The target was a DUF2642 domain-containing protein from an Armatimonadota bacterium.

Target sequence: MLQGTDLIGRRVMVWSRSGSTEHRDEGVLRALAPQWVIIENDKGELMMFPTVAVRLVKVFPASEGEGR

Starting minibinder: SNHNNMKLSAASSKELIQMLEDLASTEDIAEAIKLLRQIIKILERFLKELEKTGESSKKGKRRASNLQEMIKQMKEQLKELEKEQKEREKASQ

All structures and binding effects reported here were computed, and none were measured.

With the mutation Glu21Asn, the binder was predicted to bind the target more readily. Glu21, on the binder's first helix, had made no lasting contact, whereas asparagine brushed the target's Arg30, Ala31 and Leu32. A short, neutral amide may suit this strand better, although such light contact explained little, and the binder's Gln77 lost its hydrogen bond to the target's Gln35. This variant became the best design so far.

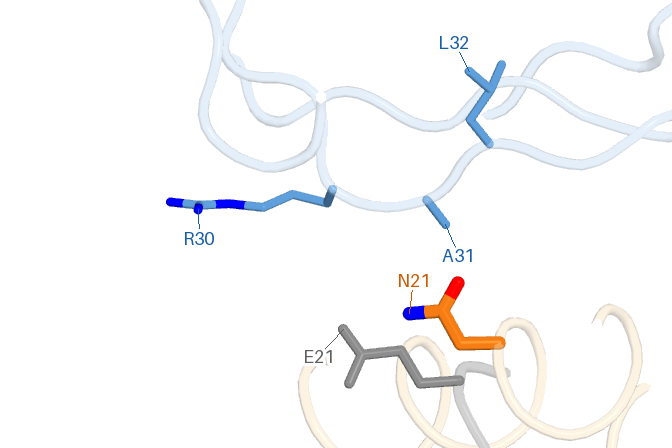
Glu21Asn beside the target's Arg30, Ala31 and Leu32, with the old side chain in gray, the new one in orange and target residues in blue. In every panel, a dashed line is a polar contact in that particular model; a bond that most other predictions lack is treated as absent in the text.

For Ser13Trp + Leu16Ile + Met74Asp, predicted binding went down. The binder's Ser13 had rested on the target's Leu46, Leu16 had grazed Leu46 and Met48, and Met74, on the third helix, had lain against Trp36. The variant could not be placed reliably and was dropped. Crowding at position 13 or a charge beside the target's tryptophan were plausible causes.

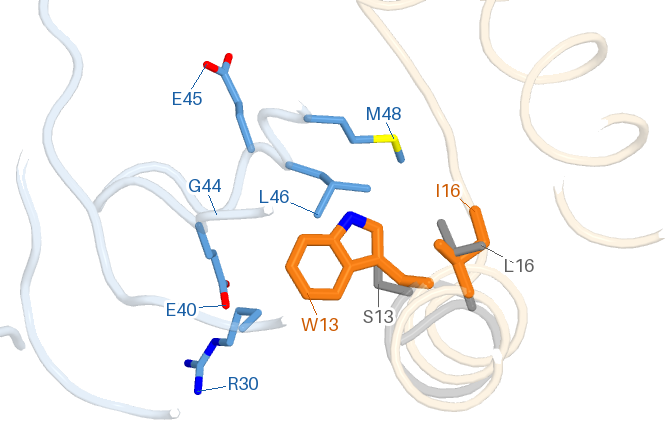
Ser13Trp and Leu16Ile near the target's Arg30, Leu46 and Met48.

Ile17Lys + Phe46Lys + Glu69Asp was computed to be unfavorable. Previously, the binder's Ile17 had met the target's Arg30 and Leu46, Phe46 on the second helix had covered Met48, and Glu69 had leaned on Pro50. No dependable complex emerged, perhaps because lysines were costly to bury where hydrophobic side chains had been. The mutations were not kept.

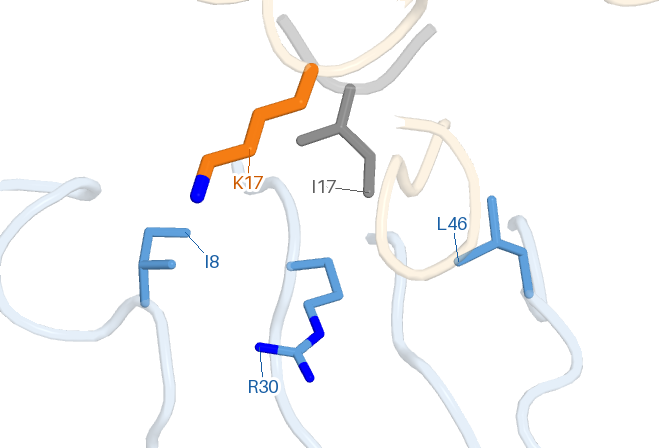
Ile17Lys overlaid on the earlier design's pose, with the target's Ile8, Arg30 and Leu46.

Introducing Arg63Met gave essentially no shift in predicted binding. On the third helix, Arg63 had formed a salt bridge with the target's Glu45, hydrogen-bonded to the Leu46 backbone and lain along Met47. Methionine only grazed Leu46, but the binder's Asn66 gained a hydrogen bond to the target's Met48 backbone, which may have compensated. Arg63 was retained, though its salt bridge appeared dispensable.

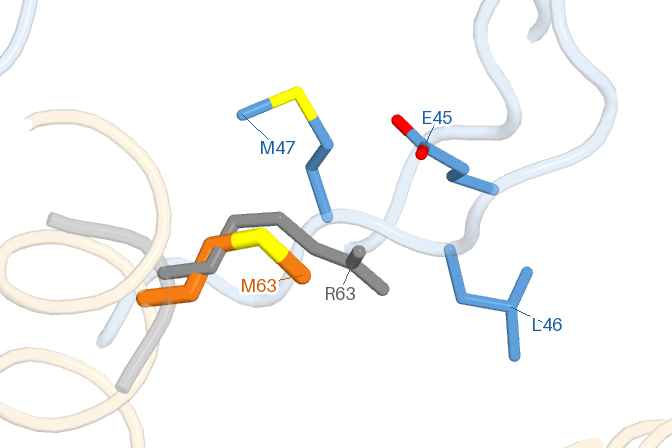
Arg63Met with the target's Glu45, Leu46 and Met47.

All told, the Leu20Trp + Phe46Val variant was predicted to bind far more weakly. The binder's Leu20 had sat against the target's Trp36 and Ile38, and Phe46 against Met48. No reliable arrangement was found for the variant, and it was discarded. Tryptophan may have overfilled one site, or valine left a gap at the other.

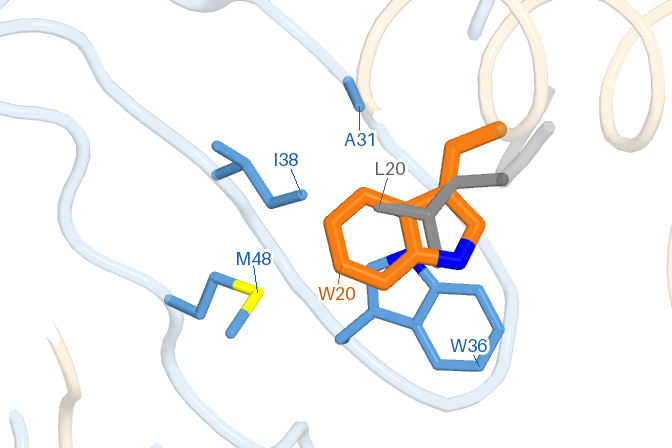
Leu20Trp among the target's Ala31, Trp36, Ile38 and Met48.

Carrying Ala24Val + Met70Leu, the binder was expected to bind more readily. Ala24 had had no regular partner, and valine just reached the target's Ala33 and Trp36. At binder position 70, methionine had spanned the target's Trp36, Met48 and Pro50, while leucine settled on Trp36. Valine may have extended the hydrophobic patch, or the less flexible leucine may have been cheaper to fix in place. Both were carried forward.

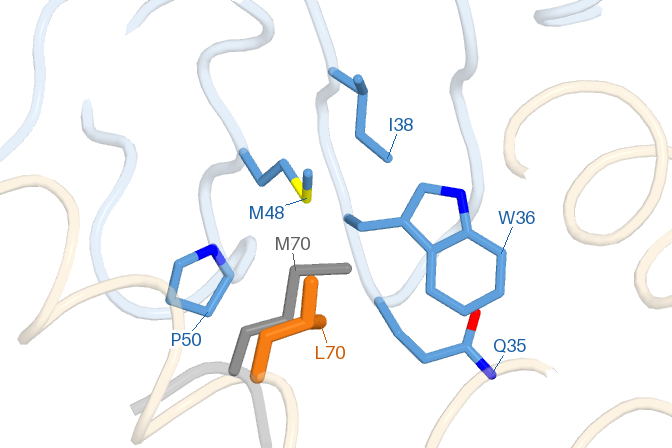
Met70Leu with the target's Gln35, Trp36, Ile38, Met48 and Pro50.

With Ser13Phe + Arg62Phe + Met74Phe, predicted binding fell sharply. The binder's Arg62 had lain against the target's Ser18 and His23 and formed a salt bridge with Asp25, whereas Phe62 met Met48 instead. Phe13 stayed on the target's Leu46, and Phe74 touched Met48 as well as Trp36. The binder's Leu70 moved from Trp36 to Met48, while Phe46 and Lys59 lost their packing. The added rings seemed to disrupt the fit, and none was kept.

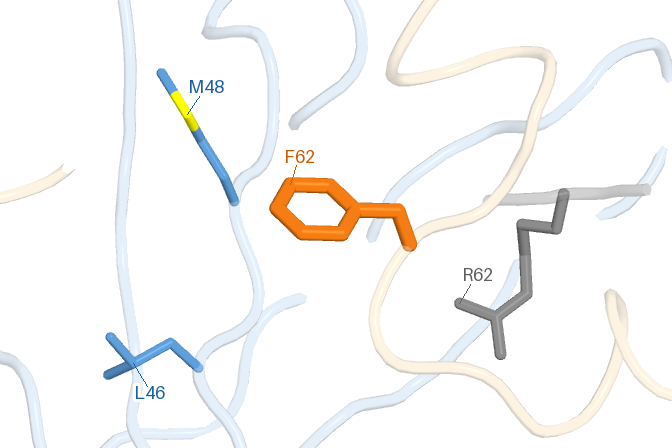
Arg62Phe near the target's Leu46 and Met48, with the old binder overlaid on the new pose.

Asn21Tyr + Lys59Gln was unfavorable in the prediction. Tyr21 lost the light contact that asparagine had made with the target's Arg30 and Ala31. The binder's Lys59, though close to the like-charged target Lys43, had paired with Glu45 and rested on Met47; glutamine merely skimmed Asp25 and Met47. Losing the salt bridge may have outweighed any relief from repulsion, but Tyr21 could equally have been responsible. Neither was adopted.

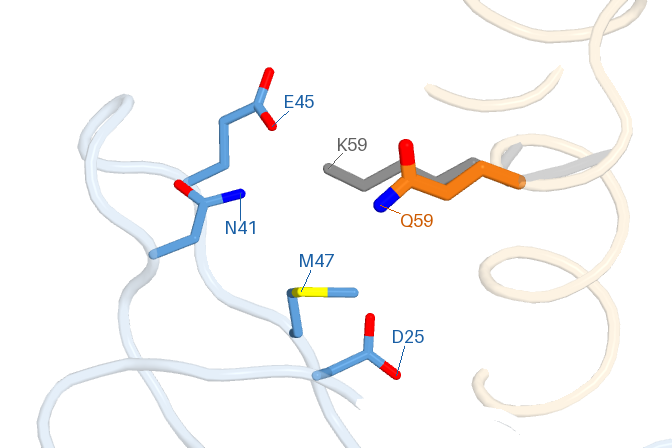
Lys59Gln with the target's Asp25, Asn41, Glu45 and Met47.

Introducing Arg62Tyr brought a decline in predicted binding. Tyrosine still lay against the target's Ser18 and His23 but could not form the salt bridge to Asp25. The binder's Lys59 also drew away from the target's Met47 and Lys43. This single mutation suggested that filling the space was not enough and that the positive charge mattered, so Arg62 stayed.

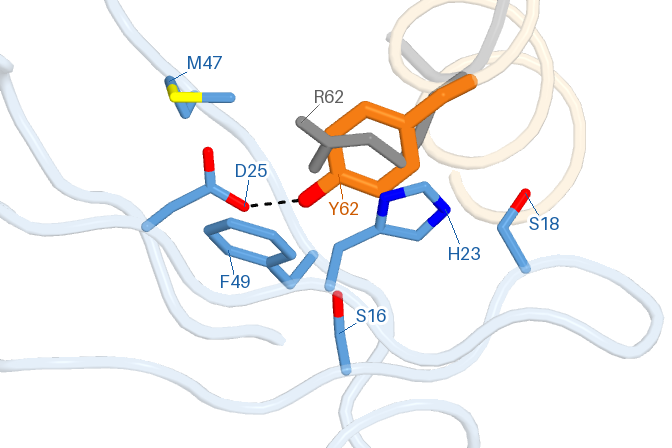
Arg62Tyr with the target's Ser18, His23 and Asp25.

Overall, the Leu43Ile + Leu70Val + Met74Leu variant was modelled as binding much more weakly. The binder's Ile43 and Leu74 kept their respective target partners, Met48 and Trp36, but Val70 left Trp36 for Met48 and Pro50. The target's Met48 also gained the binder's Leu67 and lost Phe46. Valine is shorter than leucine and less suited to a helix, which may have contributed. The variant was set aside.

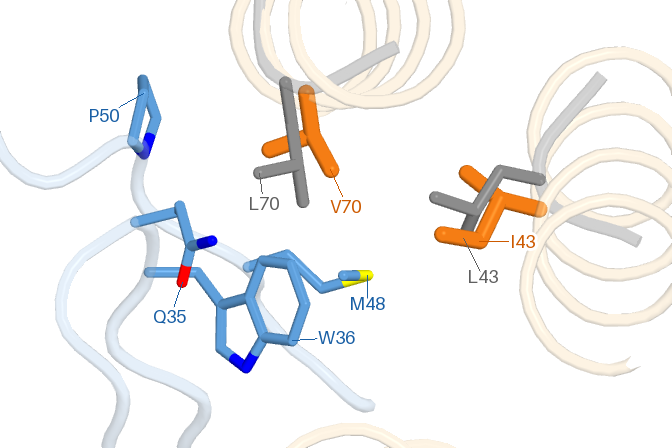
Leu70Val and Leu43Ile near the target's Trp36, Met48 and Pro50.

Given Leu23His + Arg62Asn + Arg63Asn, the binder was predicted to bind far less readily. Leu23 had rested on the target's Trp36, and the two arginines had formed salt bridges with Asp25 and Glu45. No trustworthy complex was obtained, and the mutations were dropped. Since Arg63 had been replaceable by methionine, losing Arg62 or placing polar histidine beside the tryptophan seemed likelier causes.

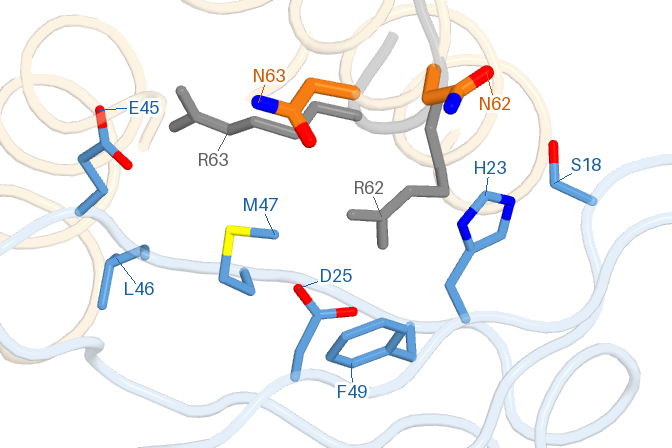
Arg62Asn and Arg63Asn overlaid on the earlier design's pose, with the target's Ser18, His23, Asp25 and Glu45.

For Leu20Met + Leu43Val + Ala64Ile, predicted binding went up. Where Leu20 had touched the target's Trp36, methionine also reached Ala31 and Ile38. Val43 gave up leucine's contact with the target's Met48, and position 64 had no steady partner before or after. Elsewhere, the binder's Ile17, Ile39 and Leu67 gained contacts with the target's Ile38, Trp36 and Met48, respectively. The hydrophobic face appeared to fit more closely, though no mutation could be credited alone. All three entered the best design so far.

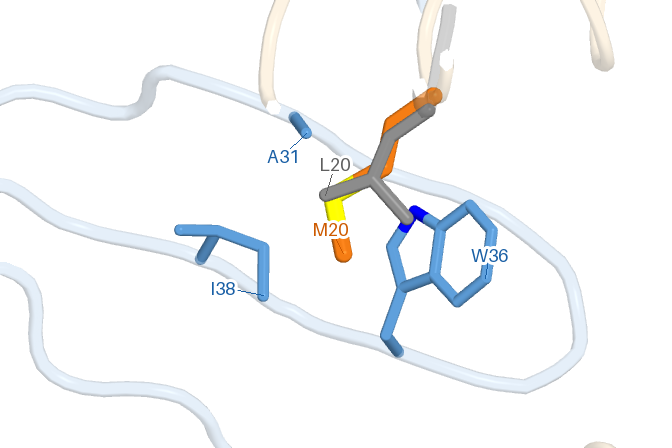
Leu20Met with the target's Ala31, Trp36 and Ile38.

Ile39Val + Arg62Ser + Leu70Gly was computed to be strongly unfavorable. Val39 no longer reached the target's Trp36, and Ser62 hydrogen-bonded to Ser18 but lost the Asp25 salt bridge. Leu70 had by now been covering the target's Trp36, Met48 and Pro50, whereas glycine only skimmed Trp36 and Pro50. The binder shifted, gaining some contacts but losing others made by its Ile17, Leu23 and Phe46. The smaller residues probably left gaps, and they were not kept.

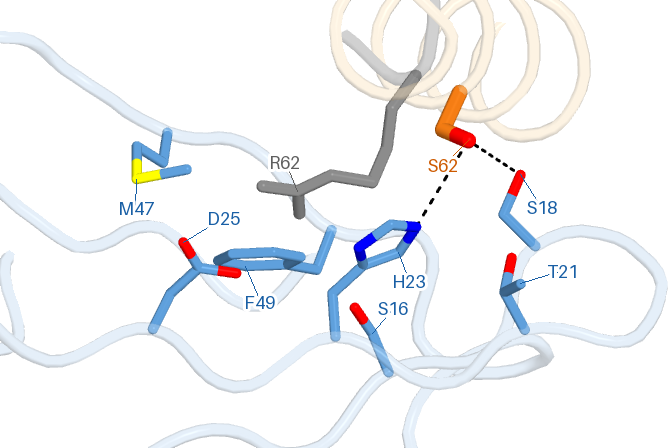
Arg62Ser with the target's Ser18, His23 and Asp25.

Introducing Leu23Phe + Leu36Glu + Leu70Val produced a large decline in predicted binding. Phe23 stayed against the target's Trp36, as leucine had. Glutamate at binder position 36 lost leucine's faint contact with the target's Gln35 and Trp36, and Val70 held only Pro50, leaving Trp36 and Met48. Thinner hydrophobic cover around the tryptophan was a plausible explanation. The best design so far was unchanged.

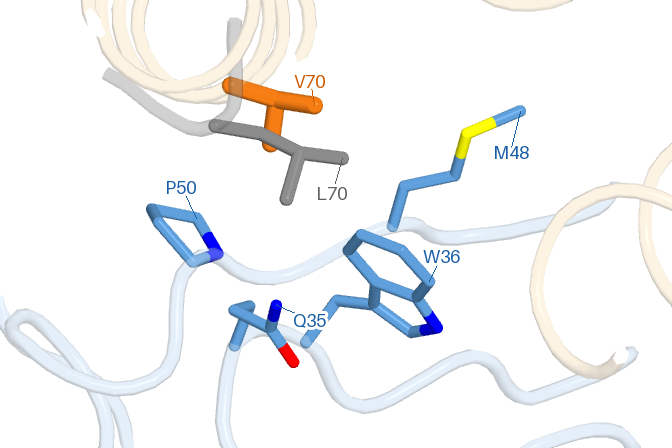
Leu70Val with the target's Gln35, Trp36, Met48 and Pro50.

All told, the Asn21Phe + Leu70Ile + Gln77Ser variant was predicted to bind far more weakly. In the best design so far, Asn21 had hydrogen-bonded to the target's Arg30 backbone, Leu70 had bridged Trp36, Met48 and Pro50, and Gln77 had brushed Gln35. The variant had no reliable placement and was discarded. Phenylalanine cannot make that hydrogen bond, and isoleucine branches close to the backbone as valine does, so either may have hurt.

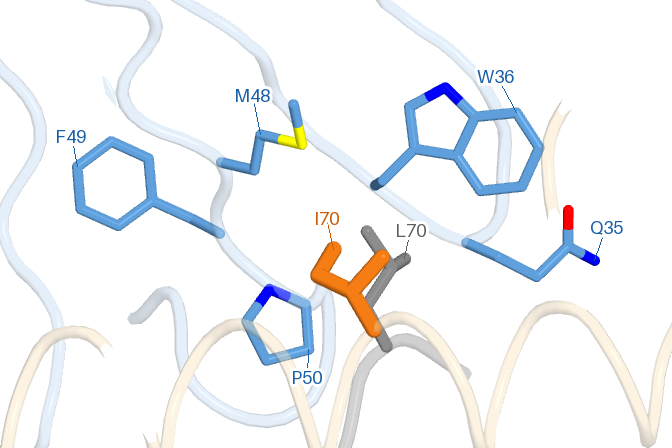
Leu70Ile near the target's Trp36, Met48 and Pro50.

With Lys59Ser + Arg62His + Arg63Trp, the binder was expected to bind much less readily. Ser59 lost the target's Glu45 and Met47, and His62 hydrogen-bonded to Ser18 but gave up His23 and Asp25. Trp63 traded the target's Leu46 backbone and Met47 for Phe49. That contact, and a new one between the binder's Met6 and the target's Met48, apparently could not replace the salt bridges. The variant was not adopted.

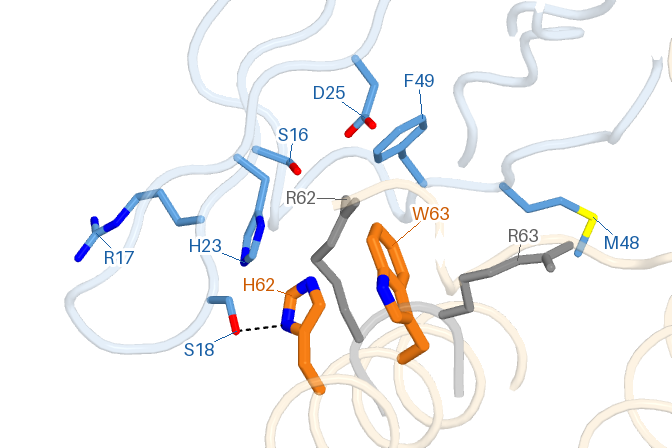
Arg62His and Arg63Trp with the target's Ser18, His23, Asp25 and Phe49.

For Leu23Phe + Glu55Ala + Gln77Lys, predicted binding rose. Phe23 kept leucine's place on the target's Trp36, and the binder's Leu36 now rested there too. Lys77 lay against the target's Gln35, which glutamine had only brushed, while loop position 55 had no steady contact in either form. Fuller packing around Gln35 and Trp36 may have explained the gain. All three were kept, and Phe23's presence here suggested that the earlier decline owed more to Leu36Glu or Leu70Val.

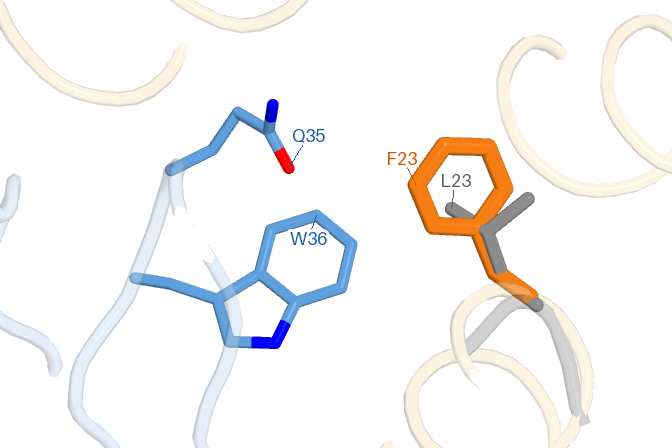
Leu23Phe with the target's Gln35 and Trp36.

This was the best design overall, with a confidently modelled interface and far better predicted binding than the start. It carried Leu20Met + Glu21Asn + Leu23Phe + Ala24Val + Leu43Val + Glu55Ala + Ala64Ile + Met70Leu + Gln77Lys.

Final sequence: SNHNNMKLSAASSKELIQMMNDFVSTEDIAEAIKLLRQIIKIVERFLKELEKTGASSKKGKRRISNLQELIKQMKEKLKELEKEQKEREKASQ

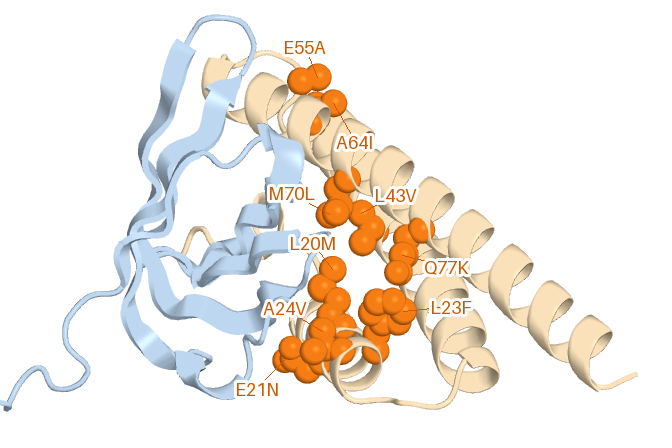
The whole final complex, with the target in pale blue, the binder in pale orange and the side chains that differ from the start as orange spheres.

The predictions favored close hydrophobic packing around the target's Trp36, supplied by the binder's Met20, Phe23, Leu36, Ile39, Leu70 and Met74. The neighboring target residues Leu46 and Met48 were covered by the binder's Ser13, Leu16, Ile17, Phe46 and Leu67. At the edges, the favored design used Asn21 to hydrogen-bond to the target's Arg30 backbone, Val24 against Ala33 and Lys77 against Gln35.

On the polar side, the predictions favored arginine at binder position 62, facing the target's Asp25; every variant that replaced it fared worse. Lys59, paired with the target's Glu45, also seemed worth keeping, while position 63 tolerated methionine.

The predictions argued against charges on the hydrophobic face, aromatic rings at binder positions 13 and 21, tryptophan at 20, and valine, isoleucine or glycine at 70. These were tried only alongside other mutations, so each warning remained an inference.